# Designing an antibody Fv against a Trichomonas vaginalis TPR protein

The binder covered a mostly helical surface of a TPR domain-containing protein from Trichomonas vaginalis, where aliphatic and aromatic side chains lay among glutamines, lysines and aspartates. Nothing here was measured: all structures and binding outcomes were computed predictions.

Target sequence: MLLSDNIELCEKAIQIGFSSSFTSLSSSLQYVLIRLLCKANRLIDALQCIKMLLHKRPQYAEVWFTLGLIYTFGAQYDEALHAFQKSILFKPNLIEAWANIGTIFELKPEKGDAMQLYKKAMDVTKAQVYFRQKLELLESSIESKPVFVELNDTDYFITPGKEQEIEYLKKVPVIPQNLLTLI

Starting Fv: VH: QVQLPESGPRLVKPSETLSLTCSVSGESISSSRFSWTWIRQHPGKGLEWIGNIHYSGSTNYSPSLKTRLTISIDTSKNQFYLRLNSATAADTAVYYCARLPSEGSRDNILVYENVVWGQGTTVTVSS VL: DIVMTQSPLSLPVTPGEPASISCRSSQSLLKDDSTDYLDWYLQKPGQSPQLLIYLVKVRASGVPDRFSGSGSGTYFTLKISRVEAEDVGVYYCMQSVQYPYTFGQGTKVEIK

Predicted starting complex, target first:
């Protein structure tokens, strides 16, 4: 039941992302649609929606984070780093953004930037256990493969305050448009 | 630990050249992420940005000082320099060197975490 | 040149009380990358300036969380939630949007 509801909602999000109705939605609904497009692996459509939302709300930390993740899928780490840094500039306690910046730095042969970044992250986020463990692995010379993390704000489909927004999205009319001109 | 001690004559006569050295210790001056900056503070006054140099040799100068000002760098000595010609009493100040983010790194949090200022050196221009 | 104007220029405070310093720029510090290039420095008596807050709101390492920054465009604020004796000194805002970089006049914070 929940899986089929998620698939149907993802299909609706794709339709809305291609319509002029997207721009009339609240910023929180636009963010939900972007996340649904990402879950549906519609990354080009998600980028178009992100561009529109960031034009309207340039300091939206979670949208910058999502953009950073999309860049990591294409191994565009300079662009990803920029997006994740914007995310923590606007929301300094976003632990996942610090973690992903650290992951990008760990991909370099020199680990000094990663270690300095994790020390700063401990100071800012108070997530001492996670970042201390990362520092200890780097200091021990134990080889590990760092991974990118997703934002844990997730259950828009289950969260009580988000259920009403999801139901609203199912009712938004689909209007044909030419949003796919970017690629 | 990175340090930026300033050195040079503490007394300069009017019309002579004010010359200062910033010695960078603890890390290399050859970094694309930073600009090497001179800043001064007149007695009892605020801070004034003078100019900077990138390790590539590219410079930017305050327009008010540009005609008298030369900033240079010697990467082999890990030093950069201030030269201000035709000194006047108005040039009496505390002079600081600083490692600040370069233009391409101004949005990089890690680069900001590595901003460093020298202790400052007082230069008096007096006969 | 971008003119940076601080207010107040002198700020006597009682320990334990909040303090607020404003900085206004003659041009927007917001660039097309959606970042405001505004930093705050503290110069304690007899010391060189130290970076307190960069890019409007990010505290430098070692800076206590009683310091916070806010603002965008042409108007920015530094707040100290509870002033301590070690917070005395002169506070400067600085823009790094364009050359020449420029500082505010400074705000002298001192204990009443």
């Amino acid at each position: 039941m929940l899986l089929s509801d998620n698939i149907e909602l993802c299909e609706k999000a794709i339709q809305i992302g291609f319509s002029s109705s997207f721009t009339s939605l609240s910023s929180s609904l636009q963010y939900v649609l972007i996340r649904l497009l990402c879950k549906a692996n519609r990354l080009i459509d998600a980028l178009q929606c992100i561009k529109m939302l960031l034009h309207k709300r340039p300091q939206y930390a979670e949208v910058w984070f999502t953009l950073g993740l999309i860049y990591t899928f294409g191994a565009q780490y300079d662009e990803a780093l920029h997006a994740f840094q914007k995310s923590i500039l606007f929301k300094p306690n976003l632990i996942e953004a610090w973690a992903n910046i650290g992951t990008i730095f760990e991909l370099k042969p020199e680990k000094g930037d990663a270690m300095q970044l994790y020390k700063k992250a401990m100071d800012v986020t108070k997530a001492q256990v996670y970042f201390r463990q990362k520092l200890e692995l780097l200091e021990s010379s134990i080889e590990s493969k760092p991974v990118f993390v997703e934002l844990n704000d997730t259950d828009y489909f289950i969260t009580p305050g988000k259920e009403q927004e999801i139901e609203y999205l199912k009712k938004v009319p689909v209007i044909p448009q030419n949003l796919l001109t970017l690629i | 630990q990175v340090q930026l001690p300033e050195s040079g004559p503490r007394l300069v006569k009017p019309s002579e050249t004010l010359s200062l050295t910033c010695s960078v210790s603890g890390e290399s001056i050859s970094s694309s992420r930073f600009s090497w900056t001179w800043i001064r503070q007149h007695p009892g006054k605020g801070l004034e940005w003078i100019g900077n140099i990138h390790y590539s040799g590219s410079t930017n100068y305050s327009p008010s000082l540009k005609t008298r000002l030369t900033i240079s760098i010697d990467t082999s000595k890990n030093q950069f320099y201030l030269r201000l010609n035709s000194a006047t009493a108005a040039d009496t100040a505390v002079y600081y060197c600083a490692r600040l983010p370069s233009e391409g790194s101004r949005d990089n949090i890690l680069v900001y975490e590595n901003v460093v200022w020298g202790q400052g050196t007082t230069v008096t221009v007096s006969s | 040149d971008i003119v940076m104007t601080q207010s107040p220029l002198s700020l006597p405070v009682t320990p334990g009380e909040p303090a607020s310093i404003s900085c206004r720029s003659s041009q927007s510090l917001l660039k097309d990358d959606s970042t405001d290039y505004l930093d705050w420095y503290l110069q304690k008596p007899g010391q060189s300036p130290q970076l307190l807050i960069y890019l409007v709101k990010v505290r430098a390492s070692g800076v206590p969380d009683r310091f916070s920054g806010s603002g965008s465009g042409t108007y920015f604020t530094l707040k100290i939630s509870r002033v301590e004796a070690e917070d005395v000194g002169v506070y400067y805002c600085m823009q790094s949007v364009q050359y020449p970089y420029t500082f505010g006049q400074g705000t002298k914070v001192e204990i009443k």

Binder residues carry H: (heavy chain) or L: (light chain), and target residues have no prefix. Numbering runs sequentially along each chain rather than following an antibody scheme. Each variant was made from, and compared with, the best design at that point, called the working design.

## 1. L:T35→I / L:A60→V

Introducing L:T35→I / L:A60→V was predicted to raise binding. In CDR-L1, threonine had hydrogen-bonded to K86 and rested against L89. Isoleucine gave up the bond and packed against both, plausibly suiting the leucine and the lysine's hydrocarbon stem. L:V60 in CDR-L2 only grazed K120, as alanine had. Elsewhere, H:N108 settled against Q85, while L:S34 met P58 and formed a backbone hydrogen bond with Q59. Neither mutation could be credited alone, and both entered the working design.

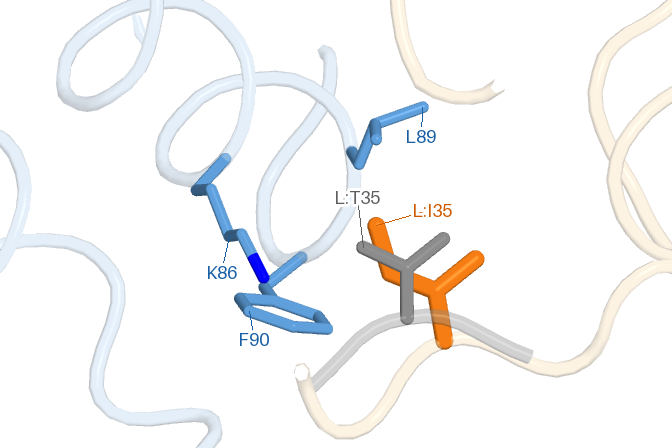
L:T35→I beside target K86, L89 and F90, with the old side chain gray, the new one orange and target residues blue. Throughout, dashed lines are the polar contacts of just the one model drawn; only those that persist from model to model count as bonds in the text.

## 2. H:V111→A

For the H:V111→A variant, the predicted strength of binding grew. Neither side chain at this CDR-H3 position made lasting contact with the target, but neighbouring H:L110 now reached L117. The smaller residue may have let the loop seat that leucine more fully. The alanine was carried forward.

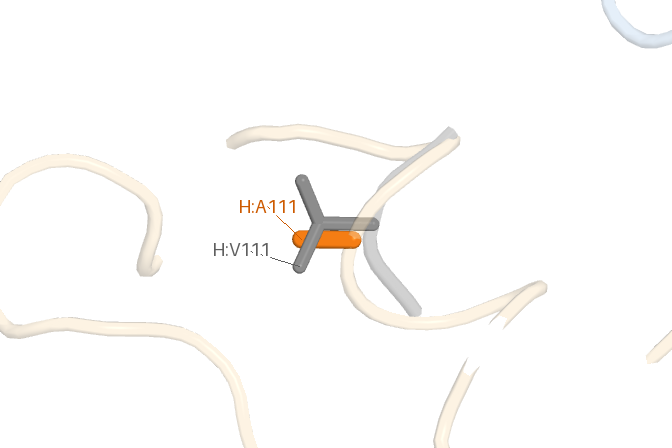
H:V111→A, with no target residue near enough to be drawn.

## 3. L:I35→W / L:S61→Q

The L:I35→W / L:S61→Q variant performed worse than the working design in the predictions. L:I35 by now lay against K86 and F90, whereas tryptophan touched only L89. In CDR-L2, glutamine reached D123, where serine had only brushed K120. The L:D33 salt bridge to K86 disappeared, as did the packing of H:N108 on Q85 and L:S34 on P58. The large indole may have displaced CDR-L1, although its effect was not isolated. Both mutations were dropped.

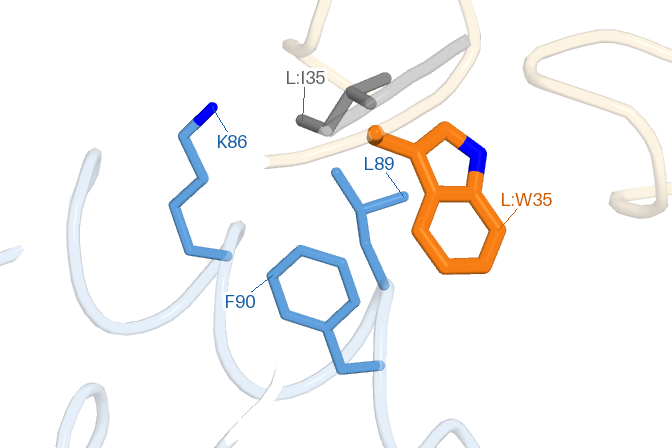
L:I35→W with target K86, L89 and F90.

## 4. H:N108→R / L:S61→L

Relative to the working design, H:N108→R / L:S61→L was predicted to bind about the same. In CDR-H3, arginine replaced asparagine's packing on Q85 with a backbone hydrogen bond, while L:L61 lay against K120 and D123. H:I109 gained contact with Q85. K86 lost its salt bridges to H:D107 and L:D33 but gained a backbone hydrogen bond with the latter. These gains and losses may have cancelled, and neither mutation was kept.

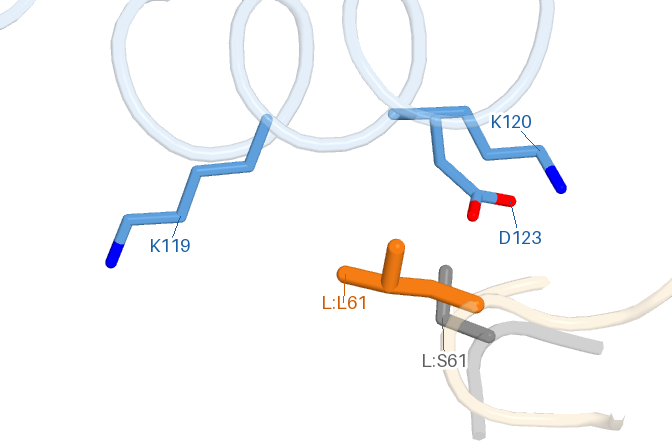
L:S61→L with target K119, K120 and D123.

## 5. L:D33→Q

With L:D33→Q made, the binder was expected to bind about equally well. The CDR-L1 aspartate had packed and paired with K86, whereas neutral glutamine lay against P58. L:I35 picked up L89, and L:K57 hydrogen-bonded to that residue's backbone. The H:D107 salt bridge to K86 and the L:S34 contact with P58 were lost. Charge pairing with K86 therefore appeared replaceable. The working design kept its aspartate.

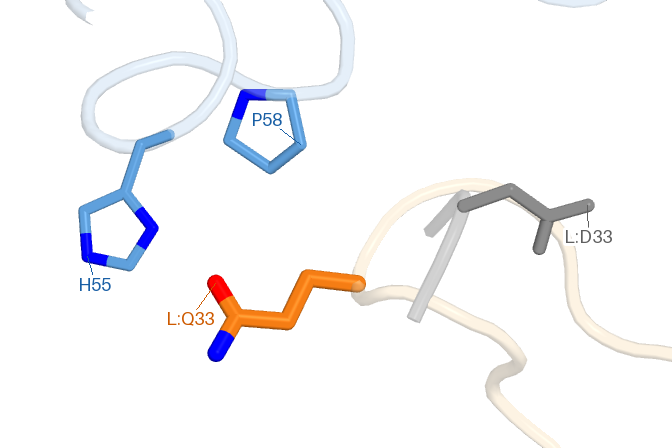
L:D33→Q near target H55 and P58, with the old binder superimposed on the new pose.

## 6. H:R33→D

The modeled complex suggested that H:R33→D loosened binding. The CDR-H1 arginine had formed a salt bridge with D113, while aspartate found no stable partner. The L:D33 bridge to K86 also went. A short, negative side chain could not replace the ion pair and may have been repelled by D113. Arginine was retained.

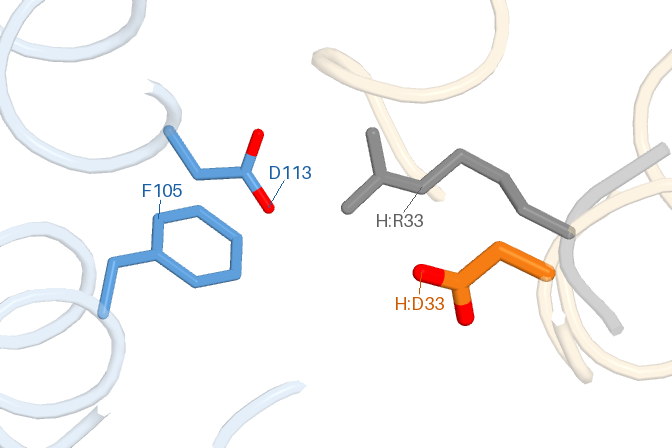
H:R33→D with target F105 and D113.

## 7. L:S34→L

Introducing L:S34→L was predicted to lower binding. Serine in CDR-L1 had touched P58 and Q59, with a backbone hydrogen bond to the latter, and leucine kept only the P58 contact. L:I35 shifted from F90 to L89, and both salt bridges to K86 vanished. Leucine perhaps disturbed how CDR-L1 met this target loop, though the contacts singled out no cause. It was not adopted.

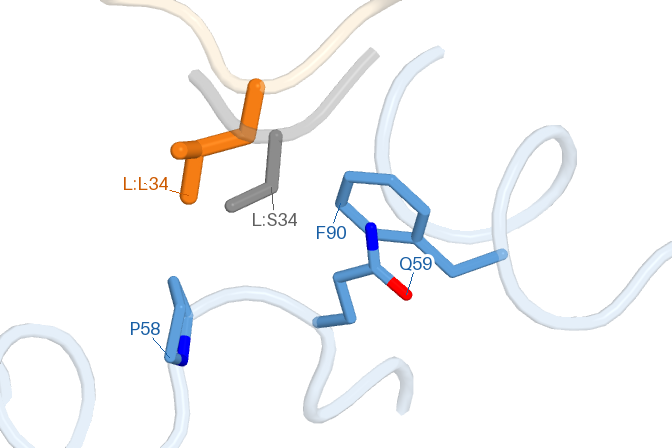
L:S34→L with target P58, Q59 and F90.

## 8. H:G104→T / H:L110→F

For the H:G104→T / H:L110→F variant, predicted binding fell sharply. No reliable placement on the target emerged, so new contacts could not be read. Within CDR-H3, glycine had merely skimmed H82, while leucine had nestled among F105, D113, Q116 and L117. Threonine could have restricted the backbone, or the rigid phenyl ring could have overfilled the leucine's site. The pair was discarded without either being tested alone.

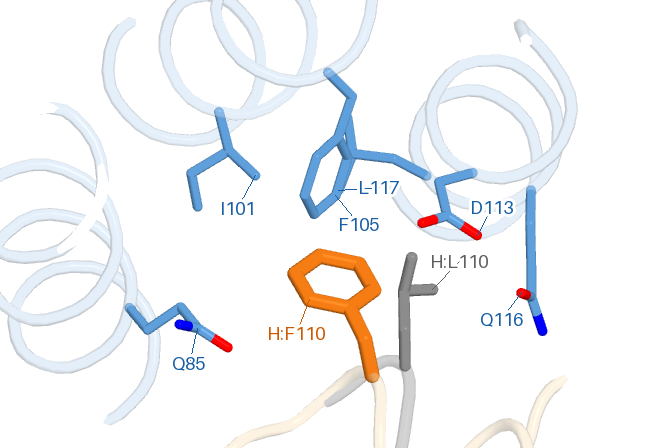
H:L110→F with surrounding target residues including F105, D113, Q116 and L117.

## 9. H:I109→M / H:N114→H

The H:I109→M / H:N114→H variant was predicted to perform far worse than the working design. Its bound position was too uncertain to interpret. In CDR-H3, isoleucine had occupied a hydrophobic patch formed by I88, L89 and W98, and asparagine had hydrogen-bonded to Q116. Flexible methionine may have fitted the patch less snugly, or histidine may have spoiled the bond's geometry. Neither was carried forward.

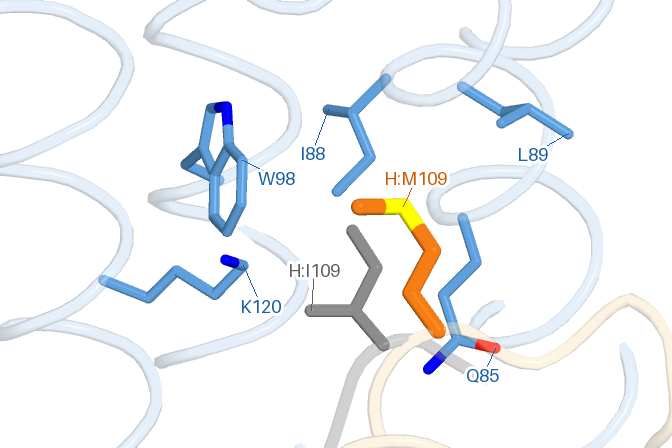
H:I109→M with nearby target residues including I88, L89 and W98.

## 10. H:N108→L

Relative to the working design, H:N108→L was predicted to bind better. Asparagine had packed against Q85, whereas leucine engaged it through a backbone hydrogen bond. H:R106 formed such a bond too, H:I109 packed on Q85, and H:D107 reached F105. The gain came despite losing both K86 salt bridges and the L:I35 contact with F90. Leucine may have favored a CDR-H3 shape that fitted closely around Q85, and it joined the working design.

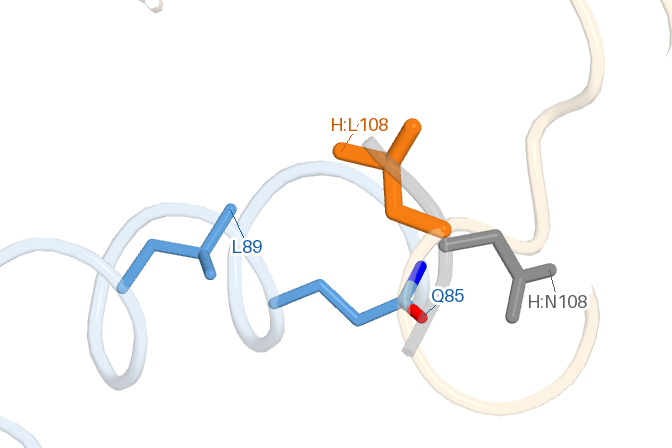
H:N108→L with target Q85 and L89.

## 11. L:V60→F

With L:V60→F made, the binder was expected to bind far worse. Valine had lain at the edge of K120, and phenylalanine made no consistent target contact. H:D107 left F105, while L:I35 touched F90, L:D36 hydrogen-bonded to Q59, and L:K57 bonded to the F90 backbone. These scattered changes suggested that the bulky ring shifted the pose, but they did not explain so large a drop. Valine stayed.

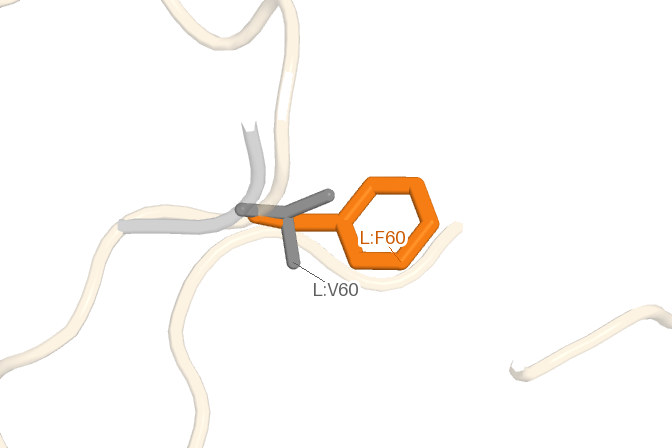
L:V60→F, with the old binder superimposed on the new pose and no target residue within drawing range.

## 12. H:L108→R

The modeled complex suggested that H:L108→R weakened binding. Arginine preserved the backbone hydrogen bond with Q85, so that bond alone could not account for leucine's advantage. H:L110 lost L117, while L:I35 regained F90. The long, charged side chain may have seated CDR-H3 less well, consistent with the lack of gain when it appeared in variant 4. Leucine was retained.

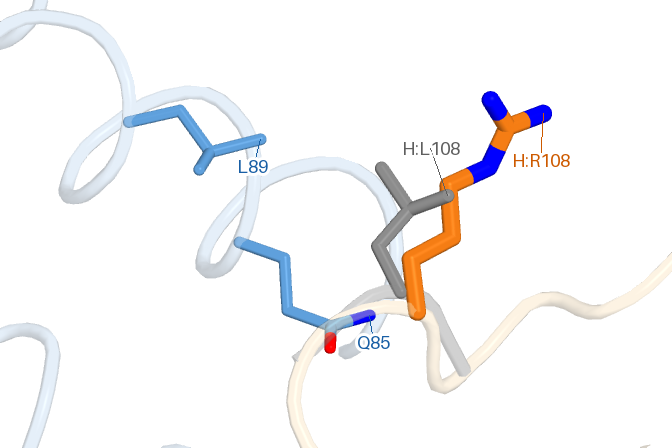
H:L108→R with target Q85 and L89.

## 13. H:R106→H

Introducing H:R106→H was predicted to leave binding essentially intact. Histidine kept the backbone hydrogen bond with Q85 and added packing against D78. This CDR-H3 position seemed to contribute through its main chain, with little need for arginine's charge. The working design was unchanged.

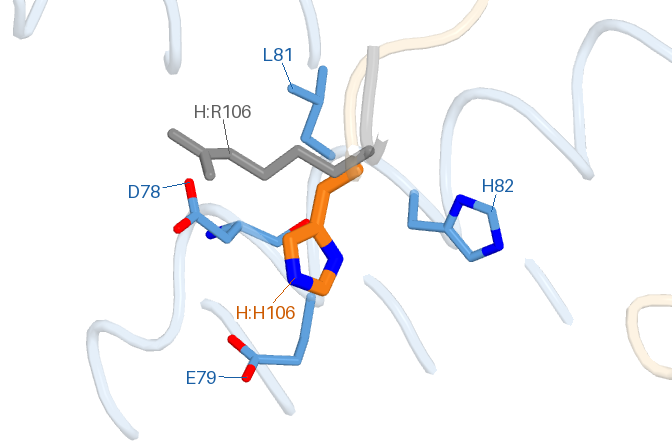
H:R106→H with target D78, E79, L81 and H82.

## 14. H:R106→P / L:S34→W

For the H:R106→P / L:S34→W variant, the predicted strength of binding persisted. Proline also touched D78 and kept the Q85 bond, presumably through its carbonyl, since it has no backbone NH. Tryptophan exchanged serine's backbone bond with Q59 for packing on P58. Its tolerance here argued against size alone explaining variant 7, although proline could have masked a cost. Neither mutation was adopted.

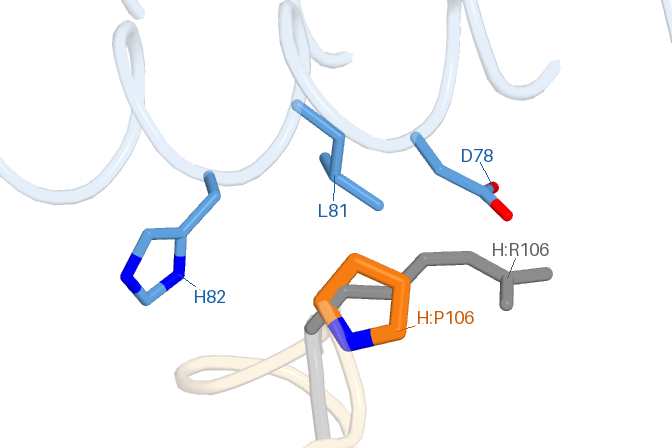
H:R106→P with target D78, L81 and H82.

## 15. H:E113→A

The H:E113→A variant performed far worse than the working design in the predictions. The CDR-H3 glutamate had formed a salt bridge with K120. Alanine still touched that lysine and made a backbone hydrogen bond with it, but offered no charge. L:R59 lost its backbone bond with K120, and H:D107 left F105. New contacts from L:D36 to Q59 and from L:K57 to F90 and P92 did not compensate. The ion pair probably anchored this side of the interface, and glutamate was kept.

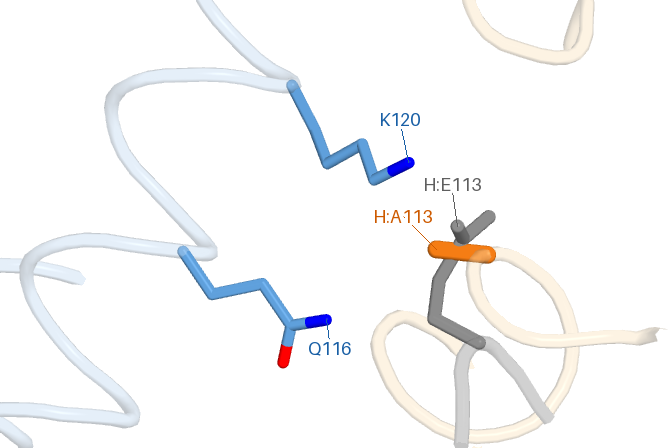
H:E113→A with target Q116 and K120.

## The best design

Variant 10 was the best overall and was predicted to bind far better than the starting Fv, with a confidently modeled interface. It carried L:T35→I / L:A60→V / H:V111→A / H:N108→L.

Final Fv: VH: QVQLPESGPRLVKPSETLSLTCSVSGESISSSRFSWTWIRQHPGKGLEWIGNIHYSGSTNYSPSLKTRLTISIDTSKNQFYLRLNSATAADTAVYYCARLPSEGSRDLILAYENVVWGQGTTVTVSS VL: DIVMTQSPLSLPVTPGEPASISCRSSQSLLKDDSIDYLDWYLQKPGQSPQLLIYLVKVRVSGVPDRFSGSGSGTYFTLKISRVEAEDVGVYYCMQSVQYPYTFGQGTKVEIK

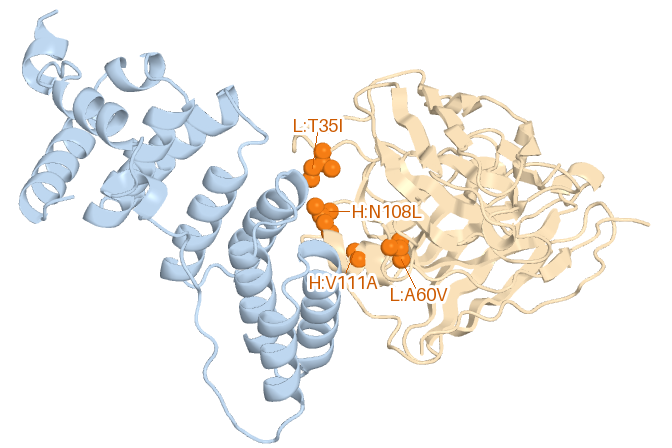
The final complex, with the target pale blue, the binder pale orange and side chains that differ from the start shown as orange spheres.

## What the target wanted from a binder

The predictions favored an interface carried by CDR-H3. Aliphatic H:I109 covered I88 and L89, while H:L110 lay against F105 and L117, apparently helped by a small residue at H:111. Backbone hydrogen bonds surrounded Q85, with leucine preferred over asparagine or arginine at H:108 and considerable freedom at H:106. H:N114 supplied a polar partner for Q116, and L:I35 and L:L55 added hydrophobic cover over L89.

Charge mattered selectively. The models favored an acid at H:113 facing K120 and a base at H:33 facing D113, even with the target's K108 nearby, whereas salt bridges to K86 seemed dispensable.

The predictions argued against removing the K120 or D113 ion pair, placing phenylalanine at L:60, or using leucine at L:34. Tryptophan at L:35 and replacements at H:104, H:109, H:110 and H:114 also warranted caution, though each fared poorly only as part of a pair.